Mutating an antibody Fv against the RecR Toprim domain

The target is the Toprim domain of recombination protein RecR from Sphingopyxis alaskensis.

Target sequence: RSLCVVEEVSDLWALDKSRLFPGKYHVLGGRLSALEGVRPQDLSIDALVTRVAAGGIDEVVLAMNATLEGQTTAHYLAERLEGYPVRLTQLAHGLP

Starting Fv, with heavy chain (HC) and light chain (LC) each numbered sequentially: VH: EVQLVQSGAEVKKPGESLKISCKGSGYTSTYYAVGWVRQMPGKGLEWMGIIHPGEGVIRYSPSFQGQVTISADKSISTAYLQWSSLKASDTAMYYCARKELSEESFRLVAYWGQGTLVTVSS VL: QSVLTQPPSVSGAPGQRVTISCTGSSSNIGGYNLVHWYQQLPGTAPKLLIYGNNRRPSGVPDRFSGSKSGTSASLAITGLQSEDEADYYCQSRDNSLIALVFGGGTKLTVL

Predicted structure:
């Protein structure tokens, strides 16, 4: 059972329309940004961890945008989820 | 700064039980996870498993599943590693490691305890 | 055999550059899993040296650097000093094992 993590709702719609991911989605509501003052607590990360901890998810697919802030956000999530019993994979967001 | 203090060295006989501890202090986040690592004499590091005390999630390495019990007491910020029946092959150094949020980088950084030497011999 | 393969030993003269490789597979380093590096000085606990592929924690000199490409990672040490003589371990998550794994370790000797 796979959970696809995206930055914004618009990313969800793009992926859903393409049918690239048939599983469920989790929307963070943004990306980490030191410049804009967006911290982990400002995003839906605790809710993500709670969903993963509740069980029934075998894979978390990180579908962050190919930007510096997207990479920073993906790395934080990968580190945060390293000890949980889920596979961590990447969906090539923004590639055909 | 995160500080991890492990319980003292143990000398045990085969068949005895043992519970060692790793007490943390100085952490700034409510999220944390504590991992356990074995290092047999003259050998490398082996990841044993991890506990997430807030969520109650425990994951063992396949090699250690059923061999040890990892637990925690959130009220005293302490994680435990436990054997019900020690073997001579359990002789090793045991480390705990904890990840904590780095506010500068929004990254989780690992801190290590000083180690607990466990010697099992007849 | 380690899931992550490191050379058993490397050596270099003071002031030189050395690299330590960490070779994995698509289920660990080649996936979206991050690589961490630890230094273990003789008789001491391991210390975090590099995290998240290429980042240094506070207090680690910039002569230590990490990189990742394909299914491999590399730790580079420039300006080699006698106090760098230690064991070095890479670590990554493995998606098949659903576990963190360490490399077998590399003993660095300063000549």
């Amino acid at each position: 059972r796979s959970l696809c993590v995206v930055e914004e709702v618009s990313d969800l719609w793009a992926l859903d329309k393409s049918r690239l991911f048939p599983g469920k989605y989790h929307v963070l509501g943004g990306r980490l940004s030191a410049l804009e003052g967006v911290r982990p607590q400002d995003l839906s990360i605790d809710a993500l961890v709670t969903r993963v901890a509740a069980g029934g998810i075998d894979e978390v697919v990180l579908a962050m945008n190919a930007t510096l802030e997207g990479q920073t956000t993906a790395h934080y999530l990968a580190e945060r989820l390293e000890g949980y019993p889920v596979r961590l994979t990447q969906l090539a967001h923004g590639l055909p | 700064e995160v500080q991890l203090v492990q319980s003292g060295a143990e000398v045990k006989k085969p068949g005895e039980s043992l519970k060692i501890s790793c007490k943390g202090s100085g952490y700034t986040s409510t999220y944390y996870a504590v991992g356990w690592v074995r290092q047999m004499p003259g050998k490398g590091l082996e990841w044993m498993g991890i506990i997430h005390p807030g969520e109650g999630v425990i994951r063992y390495s396949p090699s250690f599943q059923g061999q040890v019990t990892i637990s925690a007491d959130k009220s005293i910020s302490t994680a435990y590693l436990q054997w019900s029946s020690l073997k001579a092959s359990d002789t090793a150094m045991y480390y705990c490691a904890r990840k904590e949020l780095s506010e500068e980088s929004f990254r989780l950084v690992a801190y290590w305890g000083q180690g607990t030497l466990v010697t099992v011999s007849s | 055999q380690s899931v992550l393969t490191q050379p058993p030993s490397v050596s270099g003269a003071p002031g030189q550059r050395v690299t330590i490789s960490c070779t994995g597979s698509s289920s660990n380093i080649g996936g979206y899993n991050l690589v961490h590096w630890y230094q273990q000085l003789p008789g001491t606990a391991p210390k975090l040296l590099i995290y998240g592929n290429n980042r240094r924690p506070s207090g680690v000199p910039d002569r230590f650097s990490g990189s990742k490409s394909g299914t491999s990672a590399s730790l580079a040490i420039t300006g080699l000093q006698s106090e760098d003589e230690a064991d070095y371990y890479c670590q990554s998550r493995d998606n098949s094992l659903i576990a963190l794994v360490f490399g077998g370790g590399t003993k660095l000797t300063v000549l």

Every structure and outcome here is a model's prediction, unconfirmed by experiment.

1. What happens when HC Leu108, in CDR-H3, is mutated to Asp? The mutation is predicted to be tolerated. Leucine rests against target Glu79 and Arg80, and its backbone hydrogen-bonds to Glu79. Aspartate keeps only the packing on Glu79 and brings two negative charges close together. HC Leu101 now touches both target residues, which may offset the cost. The starting sequence remains the working design.

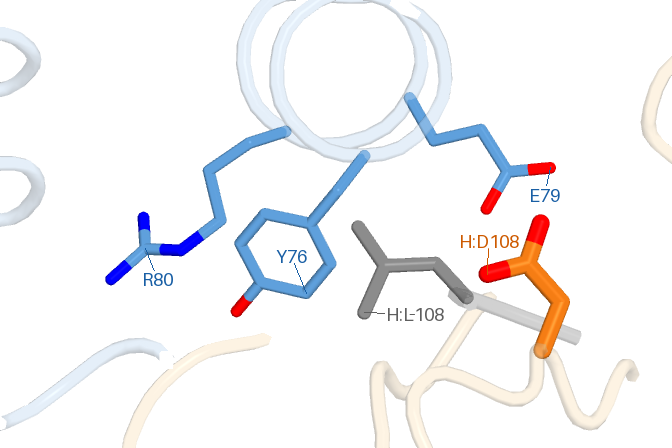
HC Leu108 to Asp, with the old side chain in gray, the new one in orange, and target Tyr76, Glu79 and Arg80 in blue. Dashes in these pictures mark polar contacts in a single prediction; the text counts only contacts that most of the models share.

2. How does a mutant with HC Tyr31 to Asn and HC Lys99 to Arg fare? By the model, it is more likely to bind. In CDR-H3, the lysine forms a salt bridge with target Glu82, whereas the arginine pairs with Glu79 on the same helix. HC position 31, in CDR-H1, only grazes the target with either side chain. The new charge pairing may help, but neither mutation is tested alone. Both enter the working design.

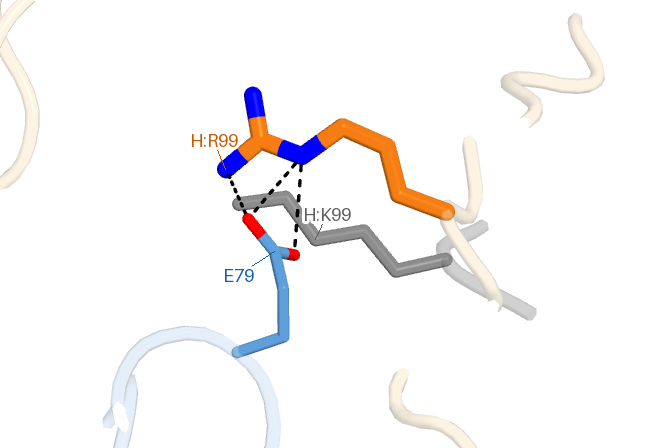
HC Lys99 to Arg beside target Glu79, with the old binder laid onto the new pose.

3. What about LC Arg55 to Glu together with LC Arg93 to Tyr? This pair is predicted to be very damaging. LC Arg55, in CDR-L2, lies at the fringe of the site, while LC Arg93, in CDR-L3, hydrogen-bonds to the backbone of target Val86 and leans on Leu88. The model cannot place the mutant reliably, so blaming the loss of that bond is only an inference. Both arginines stay.

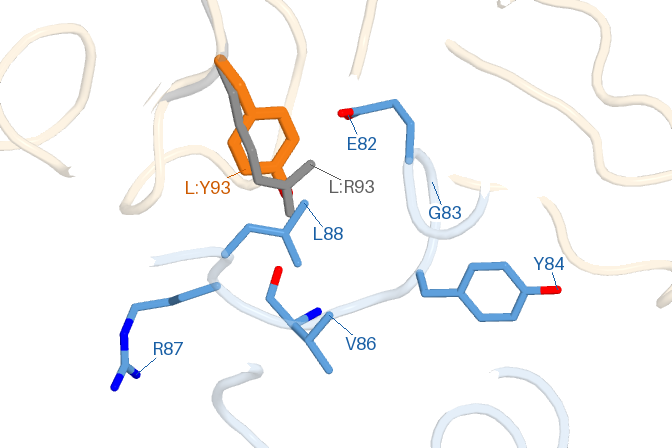
LC Arg93 to Tyr, laid onto the earlier design's pose, with target Glu82, Gly83, Tyr84, Val86, Arg87 and Leu88.

4. Does mutating HC Phe106 to Leu, in CDR-H3, make a difference? The mutant is about as likely to bind, by the model. The ring spreads over target Leu32, Ser33, Ala34, Pro40 and Thr72, while the smaller leucine settles against Pro40 and Tyr76. LC Tyr32 also gains packing on target Leu62 and Ala74. One set of contacts seems to substitute for another, and the working design keeps phenylalanine.

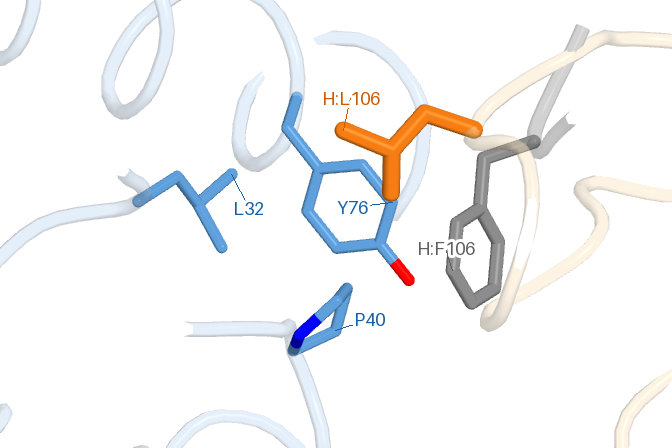
HC Phe106 to Leu near target Leu32, Pro40 and Tyr76, with the old binder laid onto the new pose.

5. What does HC His52 to Trp do in CDR-H2? It is predicted to be damaging. Histidine hydrogen-bonds to the backbone of target Glu82 and lies against Tyr84. Tryptophan does both and also reaches target Arg80, so the contacts do not explain the decline. Touching more of the target need not improve a design, and histidine stays.

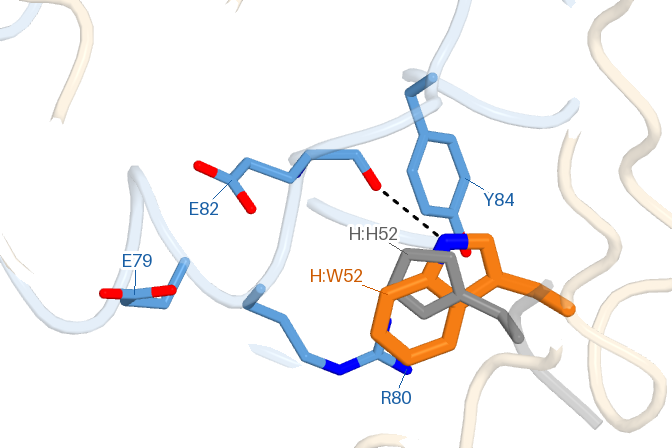
HC His52 to Trp among target Glu79, Arg80, Glu82 and Tyr84.

6. How does HC Val57 to Pro combine with LC Arg93 to Ser? The model finds this mutant far less likely to bind. In CDR-H2, proline keeps the valine's contact with target Tyr84 and adds Pro85. Serine gives up the arginine's hold on the backbone of target Val86 and on Leu88, and merely brushes Glu82. Its short reach is a plausible cause, though proline could also strain its own loop. Neither mutation is kept.

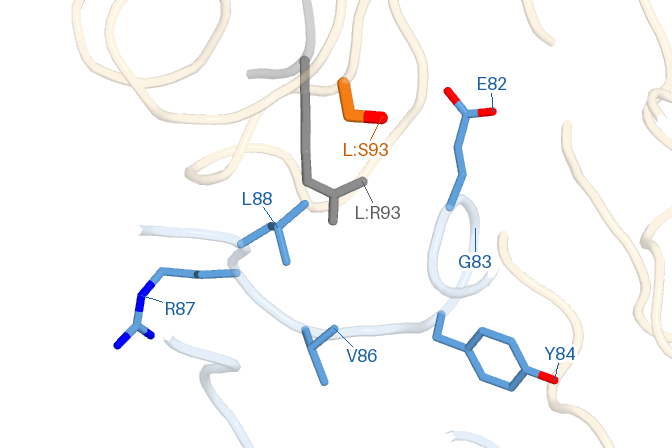
LC Arg93 to Ser with target Glu82, Gly83, Tyr84, Val86, Arg87 and Leu88.

7. What follows from LC Tyr32 to Ile, in CDR-L1? The mutation is predicted to be advantageous. In the working design, the tyrosine packs only against target Gln90. Isoleucine lies along Leu88, Thr89 and Gln90 of that target strand and also meets the helix residue Ala74. A compact, branched hydrophobic side chain appears to fit between strand and helix better than a long ring. LC Ile32 is carried forward.

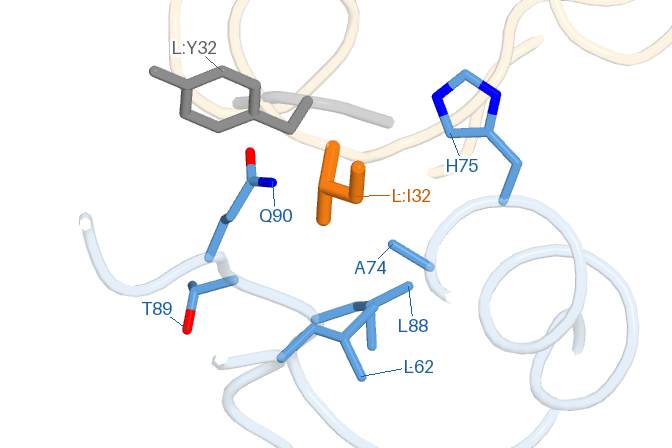
LC Tyr32 to Ile with target Leu62, Ala74, His75, Leu88, Thr89 and Gln90, the old binder laid onto the new pose.

8. Does HC Gly56 to Ser, in CDR-H2, change the outlook? The predicted chance of binding is much the same. Neither residue makes a lasting contact with the target, which probably explains the indifference, although some contacts shift elsewhere. The working design retains glycine.

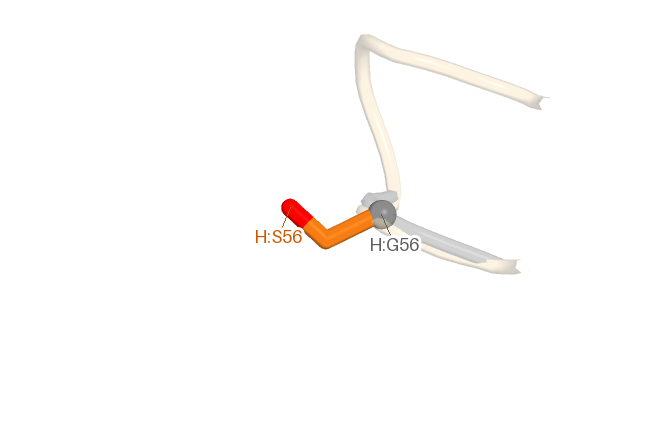
HC Gly56 to Ser, with no target residue close enough to be drawn.

9. What comes of mutating HC Val57 to Ile, HC Arg99 to Asn, HC Glu104 to Asp and HC Phe106 to Tyr at once? The result is more likely to bind, by the model. HC Ile57 covers target Ala53, Tyr84 and Pro85 as valine does, and HC Asn99 forfeits the arginine's salt bridge, which at this stage is with target Glu82. Where the glutamate has no steady partner, HC Asp104 hydrogen-bonds to target Gln41. HC Tyr106 trades the phenylalanine's contact with target Pro40 for His75, Tyr76 and Glu79, hydrogen-bonding to the last. The CDR-H3 backbone also gains bonds to target Tyr76 and Gln41. This polar network may outweigh the lost salt bridge, but no single mutation can take the credit. All four join the working design.

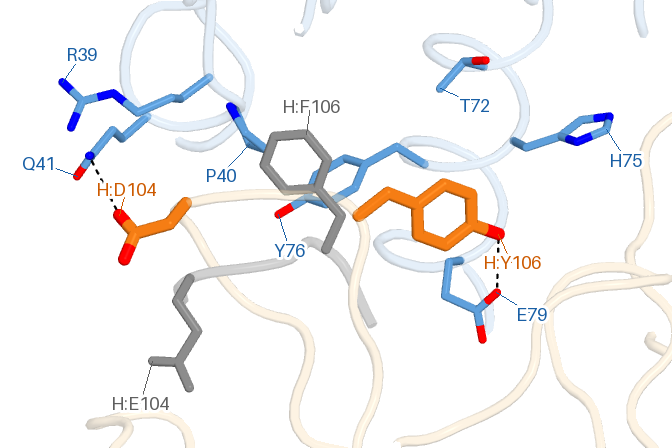
HC Phe106 to Tyr and HC Glu104 to Asp with target Arg39, Pro40, Gln41, Thr72, His75, Tyr76 and Glu79.

10. How does the model respond to HC Leu108 to Ile? It predicts that the mutation is tolerated. Both isomers rest against target Glu79, so the position of the branch seems to matter little. With no clear gain, leucine stays.

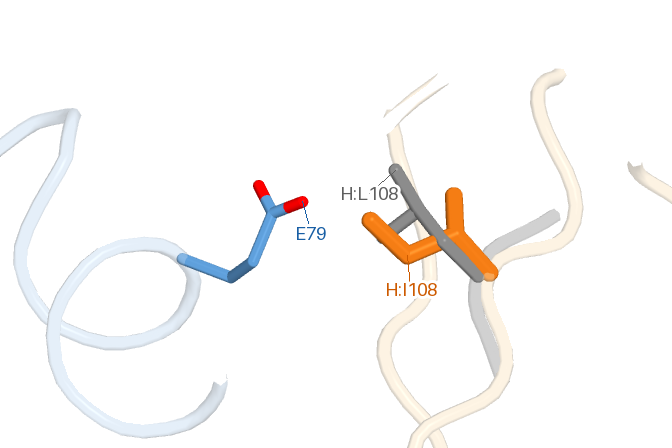
HC Leu108 to Ile beside target Glu79.

11. And HC Leu101 to Met, also in CDR-H3? This mutant is less likely to bind, by the model. Leucine sits against target Tyr76, Glu79 and Arg80, and methionine lets go of Arg80. The backbone bonds from HC Ser102 to target Tyr76 and from HC Glu103 to target Gln41 disappear too. Leucine may brace the loop better than the more flexible methionine, and it remains in the working design.

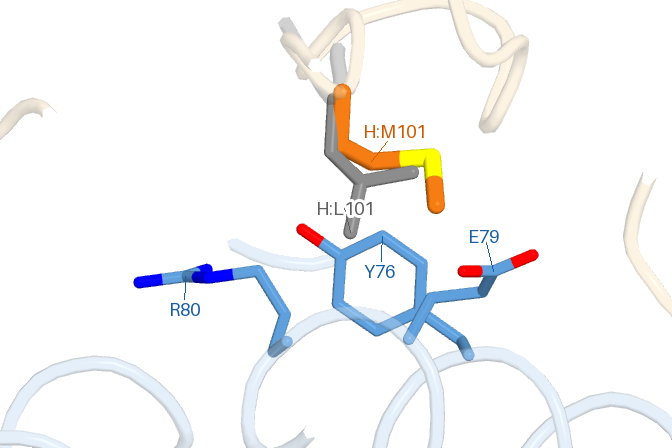
HC Leu101 to Met with target Tyr76, Glu79 and Arg80.

12. What is the effect of LC Gly52 to Tyr with LC Asn95 to Met? Together they are predicted to be severely damaging. In CDR-L3, the asparagine touches target Arg87 and hydrogen-bonds to the backbone of Leu88. Methionine touches both but lacks the amide for that bond. In CDR-L2, tyrosine presses on target His75, which glycine scarcely reaches. Either the missing bond or the added bulk could be responsible, and both mutations are dropped.

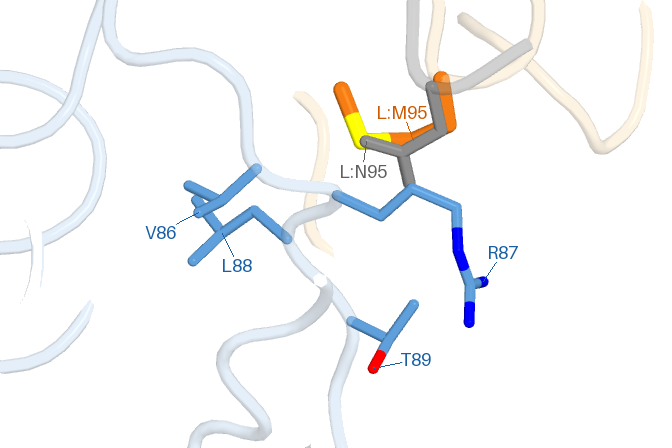
LC Asn95 to Met with target Val86, Arg87, Leu88 and Thr89.

13. Where do HC Ser105 to Thr, HC Leu108 to Phe, LC Arg93 to Thr and LC Asn95 to Phe lead? By the model, binding becomes far less likely. In the working design, LC Arg93 hydrogen-bonds to the target backbone at Glu82, Tyr84 and Val86, and LC Asn95 does so at Leu88. HC Ser105 is peripheral, and HC Leu108 touches target Glu79. No trustworthy pose emerges for the mutant, so its contacts are unknown. Replacing both CDR-L3 backbone partners is a reasonable suspect. The working design is unchanged.

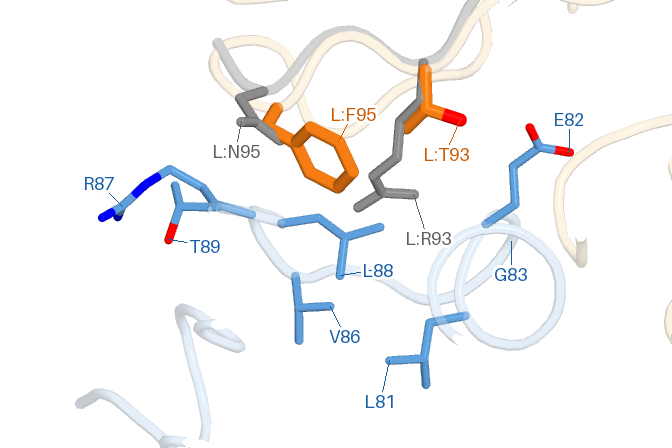
LC Arg93 to Thr and LC Asn95 to Phe, laid onto the earlier design's pose, with target Leu81, Glu82, Gly83 and Val86 through Thr89.

14. How does a mutant carrying HC Ile50 to Leu, HC Ile57 to Val, HC Glu103 to Asn and LC Arg93 to Gln compare? The combination is predicted to be highly damaging. HC Leu50 loses contact with target Gly83, and HC Val57 with target Ala53, Tyr84 and Pro85. HC Asn103 removes a like charge near target Asp46, but the backbone bond to Gln41 goes too. LC Gln93 only skims target Val86 and Arg87, making none of the arginine's bonds. Valine serves at HC position 57 in earlier designs, so its detachment suggests a wider loosening, perhaps from losing the arginine. None of these is adopted.

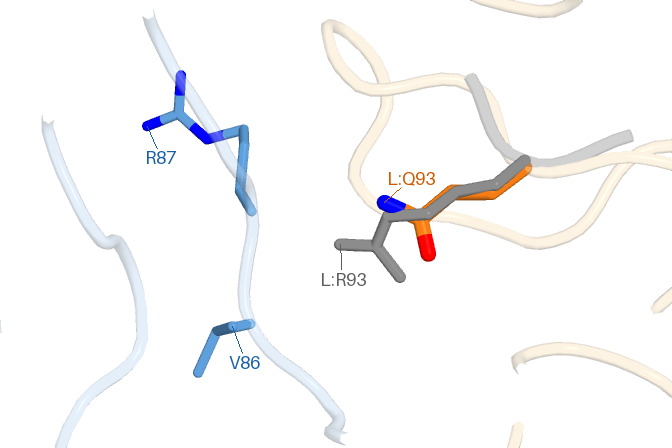
LC Arg93 to Gln near target Val86 and Arg87, with the old binder laid onto the new pose.

15. What happens with HC Asn99 to Trp? The mutant is far less likely to bind, by the model. Asparagine hardly reaches target Glu82, and tryptophan finds no stable partner. Around it, HC His52 loses its hold on target Gly83, HC Ser102 loses its bond to target Tyr76, and HC Tyr106 picks up target Leu32 and Val38. Since lysine, arginine and asparagine are all accommodated here, the broad, rigid ring probably displaces the surrounding loops. Asparagine stays.

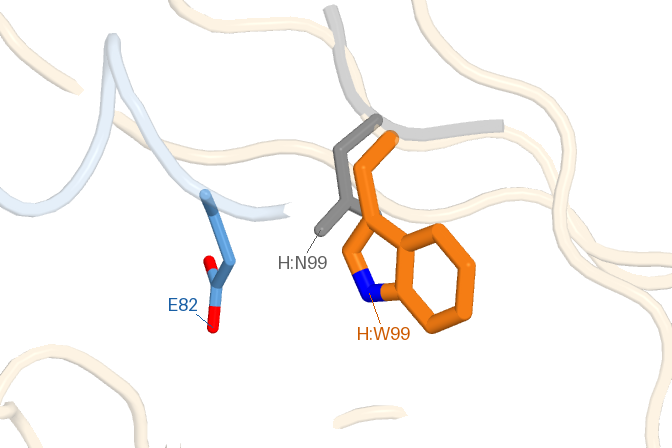
HC Asn99 to Trp beside target Glu82.

16. What results from HC Ile50 to Val, HC Ser105 to Asp, LC Asn33 to Arg and LC Leu34 to Lys? The model predicts the set to be very damaging. In CDR-L1, LC Arg33 turns a faint contact with target Leu88 into a bond to its backbone. LC Lys34 keeps the leucine's packing on target His75 and Ala78 and hydrogen-bonds to His75, but leaves Glu79. HC Val50 meets target Pro85 in place of Gly83, and HC Asp105 lacks even the serine's light touch. The whole binder shifts, and HC His52 loses its bonds to target Gly83 and Tyr84. The new bonds apparently cannot repay that displacement, and the working design stands.

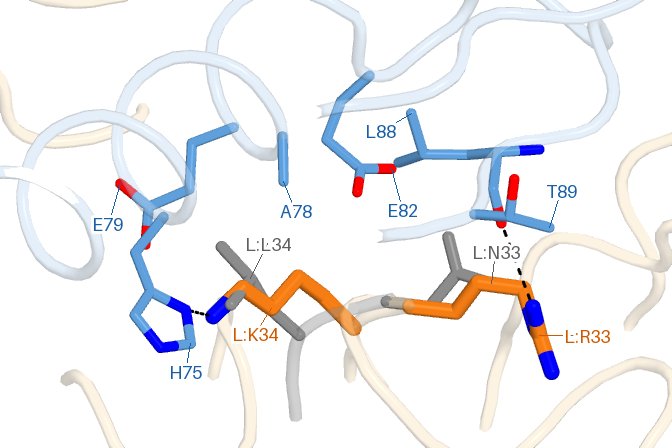
LC Leu34 to Lys and LC Asn33 to Arg with target His75, Ala78, Glu79, Glu82, Leu88 and Thr89.

The best design of the series is mutant 9, which by the model is far more likely to bind than the start and has a confidently predicted interface. It carries HC Asn31, Ile57, Asn99, Asp104 and Tyr106, along with LC Ile32.

Final sequence: VH: EVQLVQSGAEVKKPGESLKISCKGSGYTSTNYAVGWVRQMPGKGLEWMGIIHPGEGIIRYSPSFQGQVTISADKSISTAYLQWSSLKASDTAMYYCARNELSEDSYRLVAYWGQGTLVTVSS VL: QSVLTQPPSVSGAPGQRVTISCTGSSSNIGGINLVHWYQQLPGTAPKLLIYGNNRRPSGVPDRFSGSKSGTSASLAITGLQSEDEADYYCQSRDNSLIALVFGGGTKLTVL

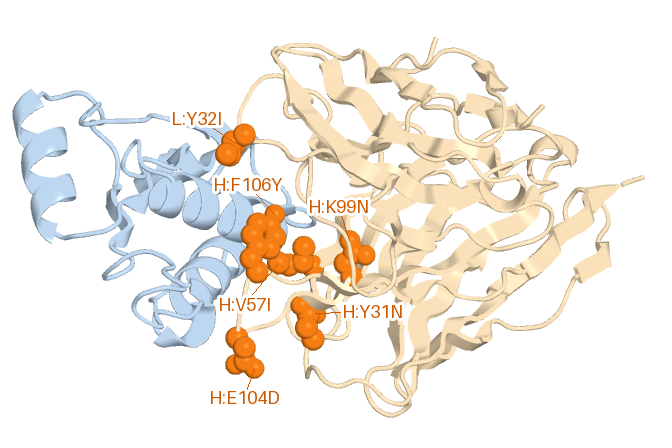
The whole final complex, with the target in pale blue, the binder in pale orange and the side chains that differ from the start as orange spheres.

The predictions favor a binder that hydrogen-bonds to the target's backbone between Glu82 and Leu88, using LC Arg93, LC Asn95 and HC His52. Every mutant that replaces either of these LC residues fares far worse, although each also carries other mutations. Around those bonds, the model prefers branched hydrophobic side chains: LC Ile32 on the target strand from Leu88 to Gln90, and HC Leu101 on the target helix at Tyr76, Glu79 and Arg80. LC Leu34, HC Ile50 and HC Ile57 supply similar packing, though none is tested alone. HC Tyr106 and HC Asp104, favored as part of a group, provide hydrogen-bonding partners for target Glu79 and Gln41.

There is some freedom at HC position 56, which accepts serine, and at HC position 108, which accepts aspartate or isoleucine, and HC position 99 need not form a salt bridge. The predictions argue against tryptophan at HC positions 52 and 99, methionine at HC position 101, and combinations that give up the CDR-L3 bonds to the target backbone or shift the binder from its pose.